Target, a DUF2147 domain-containing protein from Sphingobacteriaceae: MKTFSKLITATLLILLMSRGLFAQSVNKADAVLGIFQSPEGDRKIEIYKDNDQYVGKLVAITAANGKAKVGTVVLKGFTFSKGTWQGKVYLPARNSEYPATLTLPDAATLTIKVKAGFLSQSKNWARVKPLY

Starting binder, an antibody Fv (VH, then VL): VH: QVQLQQSDAELVKPGASVKISCKASGYTSTDDIIHWAKQKPEQGLEWIGYIDTDDGDTKYNEKFKGKATLTADKSSSTAYMQLNSLTSEDSAVYFCKRDSDPHWGQGTTLTVSS VL: DIQMTQSPASLSVSVGETVTITCRASENINKALAWYQQKQGKSPQLLVYAAELLADGVPSRFSGSGSGTQYSLKINSLQSEDFGSYYCQHALSPPSTFGGGTRLEIK

In silico complex, binder last:
């Protein structure tokens, strides 16, 4: 009981300290890293860093929509400038890309804005959990 | 949870002007291009134009140049549309829509009656 | 200006049926197209943007497709709350124009 309780407490403290130190050392651009769930709840994306760019891939999908599968890259070539990430959204079913912007209005919310002509629309994705 | 609140319905005489407002509330950190549209019951929707509420940049449907003037007040998060030289053809419901939001304002009914 | 030809102008259908509404643009609009639903006495609400992307809170029974000049909105397994008017809109370049609308009535 006491040994098991101390082990759980120590593990939780290490995880909290690691996340705290990591968060404090991470630049503002790295705040977009993580896993996010679609507003429909039918897919999750992981945003990761590839060299100096941010990239997002499908890591969960509920229904077959033709060519979309786990591992498909759907956020391409995002770079951070002036509080936003700029890049492209890839739609596998149409093999098409649209200009897009990412923002983080708070720590739990990823806003993906897609432009089509001079109109745009945003969707809010929910942060699921930290990597790991 | 963005809300667009438009000003109340207007009943005006021909030749008058009216200024319709569209106030955004419920969030703090986005671009705000506000689009305006006109709807007559039997004629569907017409796009009037947009304004970028941050810097005042505008684009108009040529049909509405001289009829409509779009302005914005950053400090109050409010966009305005002024309609000039009103005729019965201007009687309609007028909507605003924030570019990045799926929801439109509730609409402002304008009735131009002699 | 780019003309949007929307069809059909009206439909009378039963709950549970599948509905397809089409819009044709007079020139290539490169998927710069939105779909809206408007219930009687209410403001329009966005369903689909960029031809294919669902707006937040839109049920998955709605889907958009198309490219070039031909676009469609599909409603699978129609629900009673889906009746109302539907409009397409292009936004390739000013001026934007809307299709003439489709009134969807429950039989």
């Amino acid at each position: 009981m006491k040994t098991f309780s101390k082990l759980i407490t120590a593990t939780l403290l290490i995880l909290l300290m690691s996340r705290g130190l990591f968060a404090q050392s991470v630049n503002k651009a790295d705040a977009v890293l993580g896993i996010f769930q679609s507003p429909e709840g039918d897919r999750k994306i992981e945003i990761y860093k590839d060299n100096d760019q941010y990239v997002g891939k499908l890591v969960a999908i509920t229904a077959a929509n033709g060519k979309a599968k786990v591992g498909t890259v759907v956020l391409k070539g995002f770079t951070f400038s002036k509080g936003t990430w700029q890049g492209k959204v890839y739609l596998p079913a149409r093999n098409s890309e649209y200009p897009a912007t990412l923002t983080l209005p708070d720590a739990a919310t990823l806003t993906i804005k897609v432009k089509a002509g001079f109109l745009s629309q945003s969707k809010n994705w929910a942060r699921v959990k930290p990597l790991y | 949870q963005v809300q667009l609140q438009q000003s109340d319905a207007e009943l005006v005489k021909p030749g008058a002007s009216v200024k319709i407002s569209c106030k955004a509330s419920g969030y703090t950190s986005t671009d705000d291009i506000i689009h305006w549209a006109k709807q007559k019951p039997e004629q569907g929707l017409e796009w009037i134009g947009y304004i970028d509420t941050d810097d005042g940049d505008t684009k108009y449907n040529e049909k509405f140049k001289g009829k409509a003037t779009l302005t914005a007040d950053k400090s109050s998060s409010t966009a305005y549309m002024q309609l000039n030289s009103l005729t019965s053809e201007d009687s309609a419901v007028y909507f605003c829509k924030r570019d990045s939001d799926p929801h439109w304002g509730q609409g402002t009914t304008l009735t131009v009656s002699s | 200006d780019i003309q949007m030809t929307q069809s059909p102008a009206s439909l009378s259908v039963s709950v549970g049926e599948t509905v397809t509404i089409t819009c044709r643009a007079s020139e290539n609009i490169n998927k710069a197209l939105a779909w809206y639903q408007q219930k009687q006495g209410k403001s329009p609400q966005l369903l689909v943007y960029a031809a294919e992307l669902l707006a937040d809170g839109v049920p998955s029974r709605f889907s958009g497709s198309g490219s070039g000049t031909q676009y469609s909105l599909k409603i699978n397994s129609l629900q009673s709350e889906d009746f109302g008017s539907y409009y397409c809109q292009h936004a390739l370049s000013p001026p934007s124009t809307f299709g003439g609308g489709t009134r969807l009535e429950i039989k």

The site is two strand stretches of the target, 91–99 and 113–123, with R94, G117 and F118 in loops. It mixes greasy residues (L91, Y98, V114, A116, F118, L119) with polar and positively charged ones (R94, S96, S120, K123). In the starting model, the heavy chain covers mainly F118 to S122, while the light chain spans the rest and also reaches F118. Below, binder residues always carry "heavy" or "light"; the others are the target's. Numbering runs sequentially along each chain, so it isn't Kabat. Both the structures and the binding verdicts are computed, not measured.

The first variant combines E to A at position 52 and N for D at position 56, both in light CDR-L2. Compared with the template, here the starting design, it is predicted to reduce affinity for the target. Light E52 forms a salt bridge with R94 and light D56 sits against K123, but neither replacement is placed reliably in the new model. Both changes remove a negative charge facing a positive one, which probably hurts, though the pair can't be split. The template stays as it was.

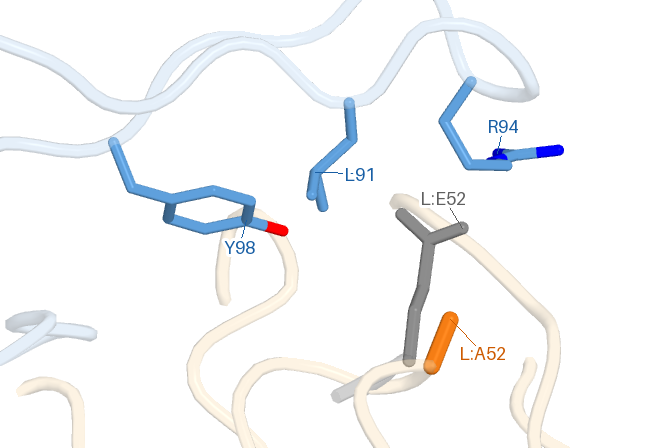
Light E52A laid onto the earlier design's pose, near L91, R94 and Y98, with the old side chain gray, the new one orange and target residues blue. In every panel, a dashed line is a polar contact in that particular model; the discussion ignores those that don't recur across predictions.

Next come K to R at light position 31 (CDR-L1) and Y to L at light position 49 (framework). Once both are introduced, the interaction is predicted to strengthen by a large margin. Light K31 hydrogen-bonds to S96, whereas R31 only grazes Y98 and A116. Light Y49 lies on V114 and Q121; L49 instead covers A116, L119, S120 and Q121. An aliphatic side chain plausibly suits A116 and L119 better, but the two changes are never separated. Both join the template.

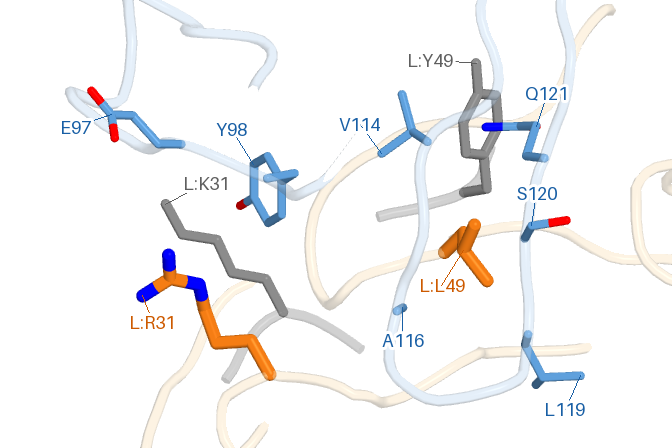
Light Y49L and K31R, with E97, Y98, V114, A116, L119, S120 and Q121 drawn.

Flag on L to F at light position 33 with S to F at light position 93: possible affinity loss, by prediction. Light L33 has no steady contact with the target, and F33 finds only a marginal one with A116. Light S93 sits at the edge of F118, and so does F93. Heavy S100 even gains contact with K113, so the contacts don't explain the drop. Neither change is kept.

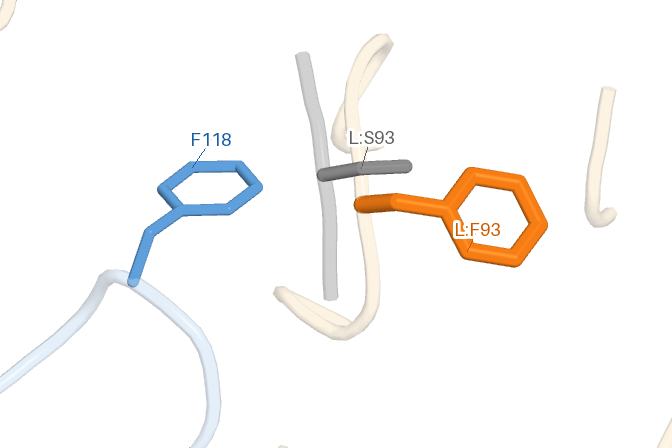
Light S93F beside F118.

Now a single change, A to P at light position 50 in CDR-L2. Basically, it is predicted to push binding upward. Light A50 touches only Y98, while P50 reaches Y98, V114 and A116. Light L49 also gains a backbone hydrogen bond to Q121, although light E52 loses its salt bridge with R94. The likely reason is the extra nonpolar surface proline lays on this patch. P50 goes into the template.

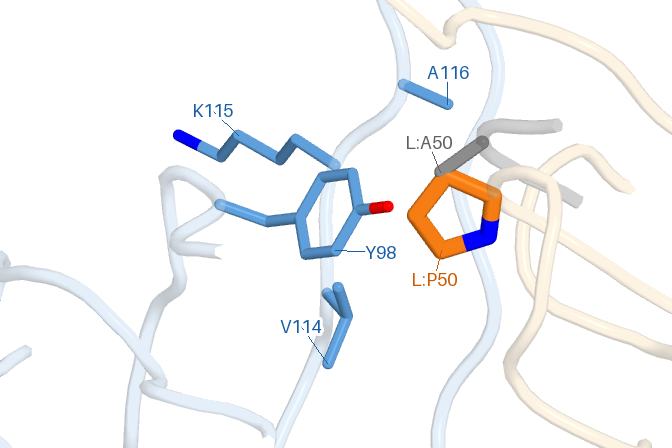
Light A50P, with Y98, V114, K115 and A116 drawn.

In heavy CDR-H3, the next variant has D to Y at position 99 and S to E at position 100. Compared with the template, it is predicted to reduce affinity for the target. The side chain of heavy D99 hydrogen-bonds to S120, including its backbone, and rests on L119. Y99 covers F118, L119 and S120 but makes none of those hydrogen bonds. Heavy S100 pairs backbone to backbone with S122; E100 swaps that for a backbone hydrogen bond to S120 and a salt bridge with K113. Perhaps the added contact doesn't repay the lost polar ones. The template is unchanged.

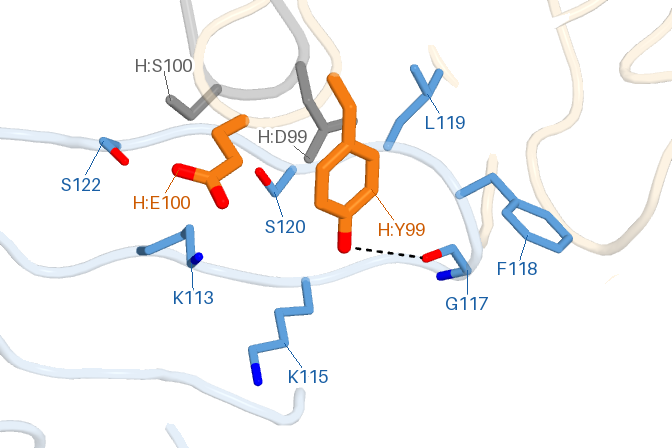
Heavy D99Y and S100E, among K113, K115, G117, F118, L119, S120 and S122.

Another try at heavy position 99, D to Q, comes with L to M at light position 49. Once they are introduced, the interaction is predicted to weaken. Heavy Q99 gives up S120 and L119 for F118, where its side chain hydrogen-bonds to the backbone. Light M49 keeps L119, S120, Q121 and its backbone hydrogen bond but loses A116. Losing the aspartate's hydrogen bonds to S120 may matter most, though the pair leaves that open. Neither change carries forward.

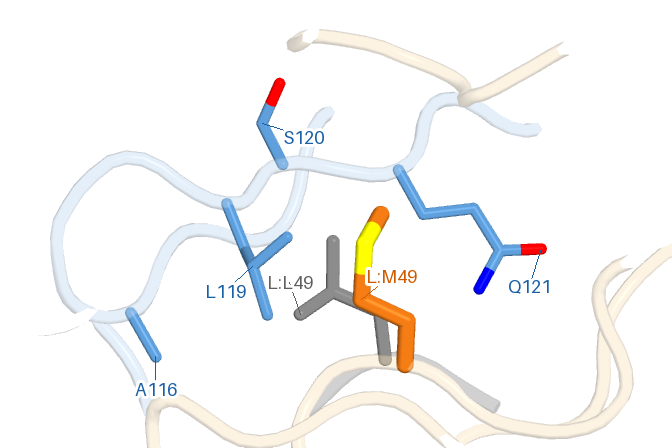
Light L49M, with A116, L119, S120 and Q121 drawn.

Flag on R to W at light position 31 with S to L at light position 93: possible affinity loss, again only predicted. Light W31 still lies against Y98, as R31 does, and L93 stays at the margin of F118. Light E52 regains its salt bridge with R94, while light D56 lets go of K123. These mixed shifts don't settle the cause. The template stands.

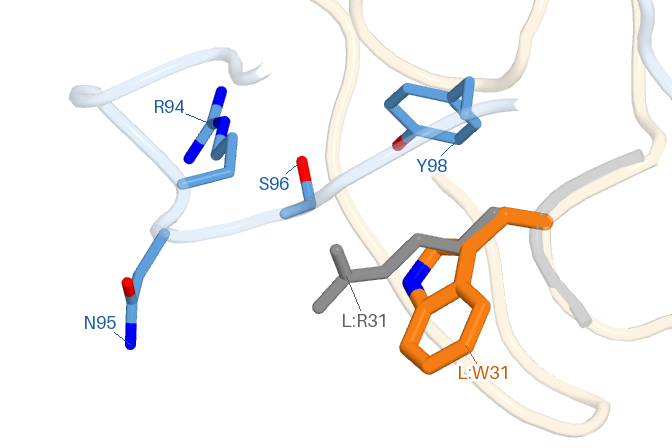
Light R31W, near R94, N95, S96 and Y98.

L to D at light position 92, in CDR-L3, is tested alone. Basically, it is predicted to push binding nowhere. Light L92 has only loose contact with G117 and F118, and D92 keeps a similar brush with F118. With so little contact at stake, even a new charge seems tolerable here. The change isn't adopted.

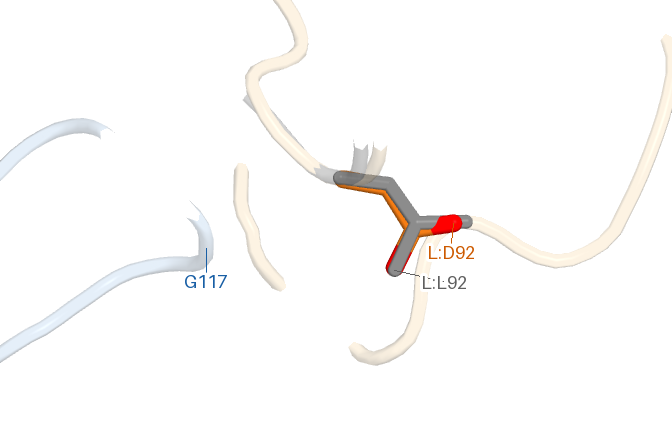
Light L92D, with G117 drawn.

Then P to M at light position 50 is paired with A to I at light position 91 in CDR-L3. Compared with the template, the variant is predicted to reduce affinity for the target, and by a lot. Light P50 covers Y98, V114 and A116; light A91 touches L119 and pairs with F118 backbone to backbone. Neither new residue is placed with confidence. Extra bulk at position 91 is one plausible problem, but the blame can't be divided. Both changes are dropped.

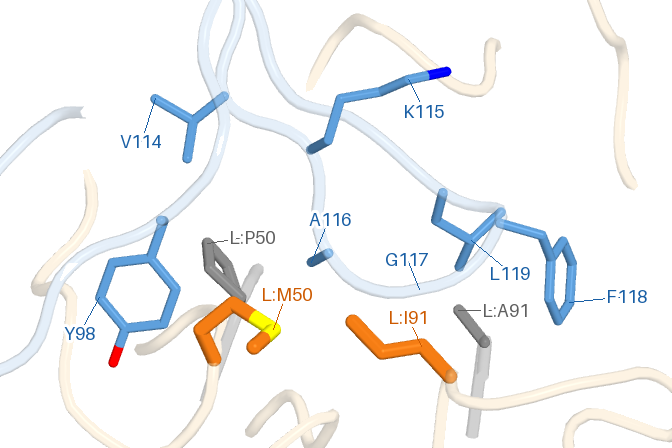
Light P50M and A91I, among Y98, V114, K115, A116, G117, F118 and L119.

Light position 91 changes again, A to P, together with L to F at light position 54 in CDR-L2. Once they are introduced, the interaction is predicted to weaken severely. Yet light P91 keeps the backbone pairing with F118 and touches A116, F118 and L119, while F54 retains the backbone hydrogen bond to K123 that L54 makes. The contacts look intact, so they don't explain the result. The template remains.

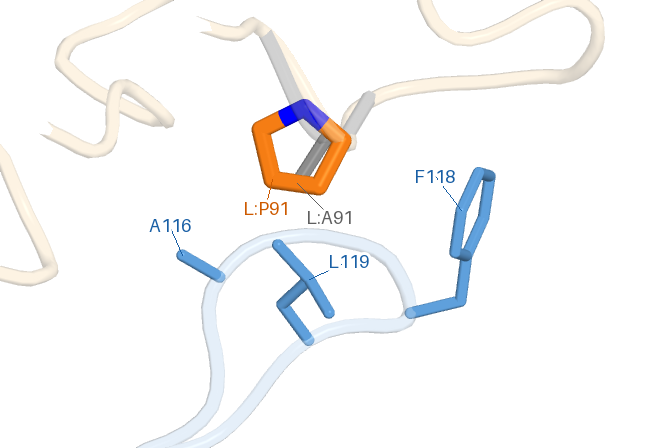
Light A91P, with A116, F118 and L119 drawn.

Flag on D to V at heavy position 99 with L to R at light position 49: possible affinity loss, and the predicted drop is large. Heavy V99 touches only F118, so the hydrogen bonds to S120 and the contact with L119 go. Light R49 keeps L119 and the backbone hydrogen bond to Q121, and its side chain hydrogen-bonds to the backbone of S120, but it leaves A116. Valine's side chain can't hydrogen-bond, which may account for part of this. Nothing is carried forward.

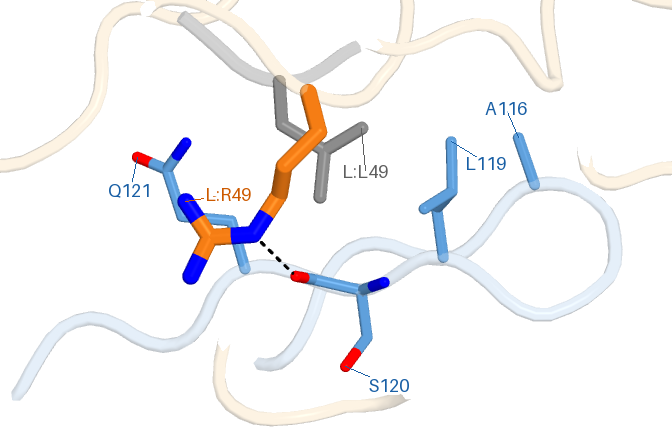
Light L49R, with A116, L119, S120 and Q121 drawn.

K to S at heavy position 97 (CDR-H3) arrives with A to Y at light position 32 (CDR-L1). Basically, the pair is predicted to push binding upward. Heavy position 97 has no steady target contact before or after. Light A32 touches A116 alone, while Y32 spans Y98, A116 and G117. Heavy D99 and D101 now pair with S120 through their backbones, though the D99 side chain loses its hydrogen bond to S120. The larger aromatic surface beside Y98 is a likely contributor, but the two changes aren't isolated. Both enter the template.

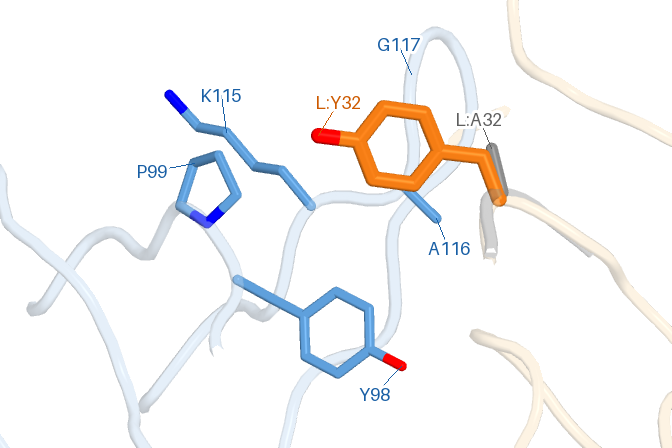
Light A32Y, with Y98, P99, K115, A116 and G117 drawn.

Light position 31 goes from R back to K, on its own. Compared with the template, the variant is predicted to preserve affinity for the target. Light R31 lies on S96 and Y98; K31 stays on Y98 and hydrogen-bonds to S96. Both are long and positively charged, which probably makes them interchangeable here. R31 stays in the template.

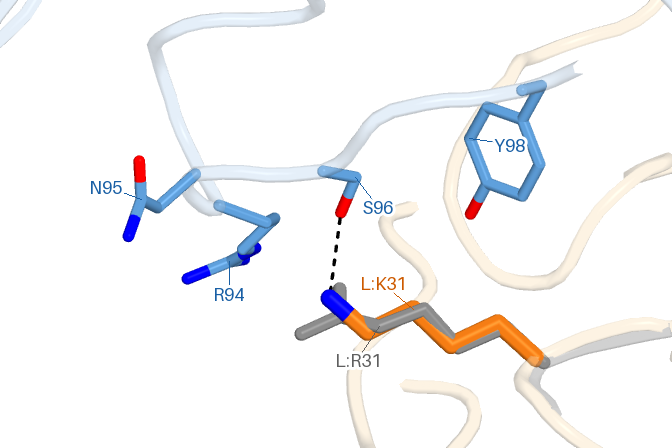
Light R31K, near R94, N95, S96 and Y98.

H to K at heavy position 35 (CDR-H1) is combined with S to P at heavy position 100. Once they are introduced, the interaction is predicted to weaken. Heavy H35 rests on F118; K35 moves to L119 and its side chain hydrogen-bonds to the backbone of F118. Heavy S100 hydrogen-bonds to S120, and P100 only skims K113, S120 and S122. Light A91 and S96 also lose contact with F118. The missing serine hydrogen bond is one possible cause. The template doesn't change.

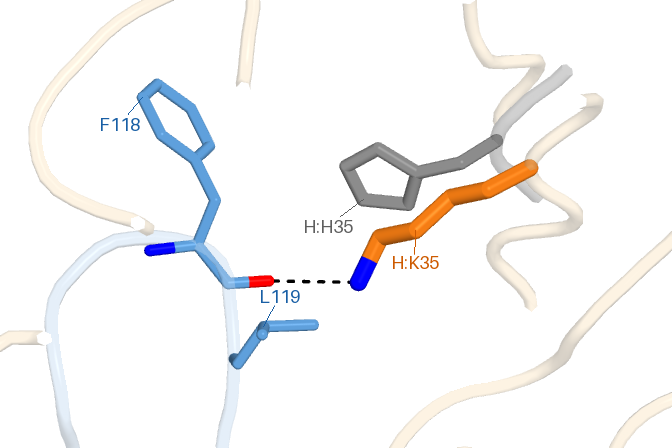
Heavy H35K, with F118 and L119 drawn.

Flag on H to M at heavy position 35 with S to V at light position 93: possible no-op for affinity, as predicted. Heavy M35 keeps F118 and adds L119, while light V93 stays at the edge of F118 like S93. Light A91 loses its contact with F118. Methionine's nonpolar side chain plausibly suits this greasy spot about as well as histidine. Neither change is taken up.

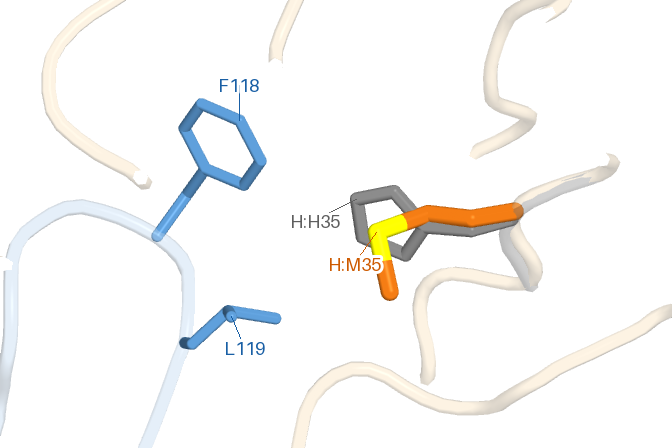
Heavy H35M, with F118 and L119 drawn.

Two conservative light-chain changes follow, L to V at position 54 and L to M at position 92. Basically, they are predicted to push binding nowhere. Light V54 keeps the backbone hydrogen bond to K123, and M92 has only a fringe contact with F118, much like L92. Similar nonpolar side chains with little at stake would fit that result. The template is kept.

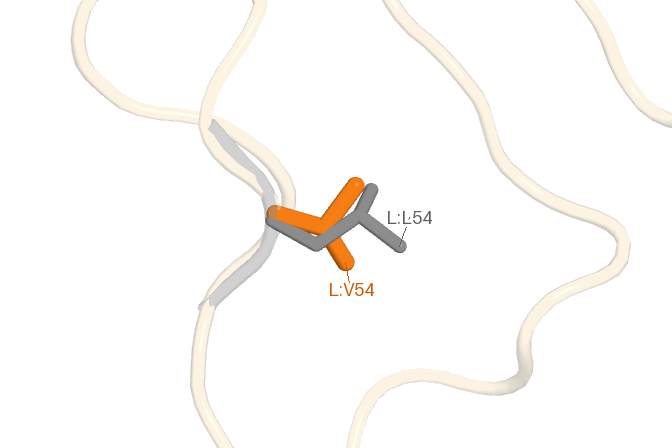
Light L54V, where no target residue is close enough to be drawn.

Finally, light position 50 goes from P back to A, alone. Compared with the template, this variant is predicted to reduce affinity for the target by a wide margin. Light A50 stays on Y98 and gains a backbone hydrogen bond to it, but loses V114 and A116. Light L49 and L53 also lose their backbone hydrogen bonds to Q121. Proline's larger nonpolar surface again looks like the reason. P50 stays.

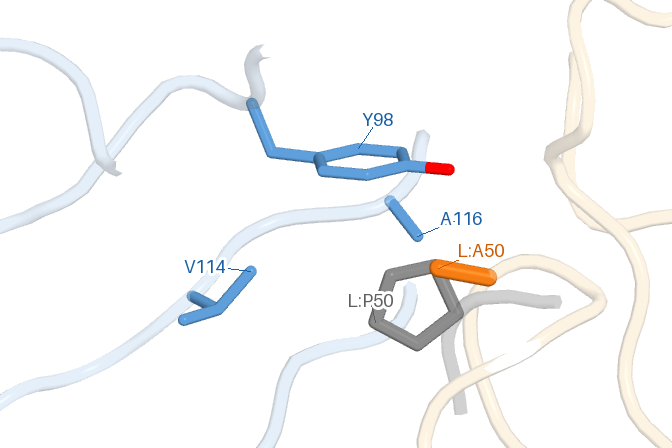
Light P50A, with Y98, V114 and A116 drawn.

The best design therefore carries heavy K97S and light K31R, A32Y, Y49L and A50P, and it is predicted to bind far better than the start: VH: QVQLQQSDAELVKPGASVKISCKASGYTSTDDIIHWAKQKPEQGLEWIGYIDTDDGDTKYNEKFKGKATLTADKSSSTAYMQLNSLTSEDSAVYFCSRDSDPHWGQGTTLTVSS VL: DIQMTQSPASLSVSVGETVTITCRASENINRYLAWYQQKQGKSPQLLVLPAELLADGVPSRFSGSGSGTQYSLKINSLQSEDFGSYYCQHALSPPSTFGGGTRLEIK

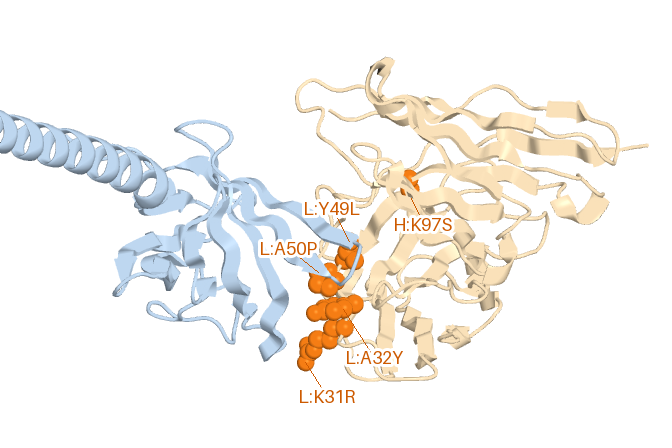
The whole final complex, target pale blue and binder pale orange, with the side chains that differ from the start as orange spheres.

So what does this target want? The predictions most clearly favor proline at light position 50, against Y98, V114 and A116: putting it in helps and taking it out hurts, each time as a lone change. Next to it, leucine at light position 49 suits A116 and L119, and tyrosine at light position 32 suits Y98, A116 and G117, though each came in with a partner. At light position 31, arginine and lysine do equally well; tryptophan appears only in a losing pair.

Keep the acids at light positions 52 and 56, facing R94 and K123, since neutralizing both is predicted to cost affinity. Keep aspartate at heavy position 99 too: tyrosine, glutamine and valine all sit in losing variants, always with a second change. Leave light A91 alone, as isoleucine and proline both appear in severe losses, also in pairs. Heavy position 35, against F118, seems to accept histidine or methionine, while lysine occurs only in a losing pair.

Light position 92 is forgiving, and light position 54 accepts valine, so neither looks like a place to gain much. At light position 93, valine is harmless, but phenylalanine and leucine turn up only in losing pairs. Overall, the predictions favor snug nonpolar contact around Y98, A116 and L119, acids opposite R94 and K123, and polar CDR-H3 contacts along S120 to S122.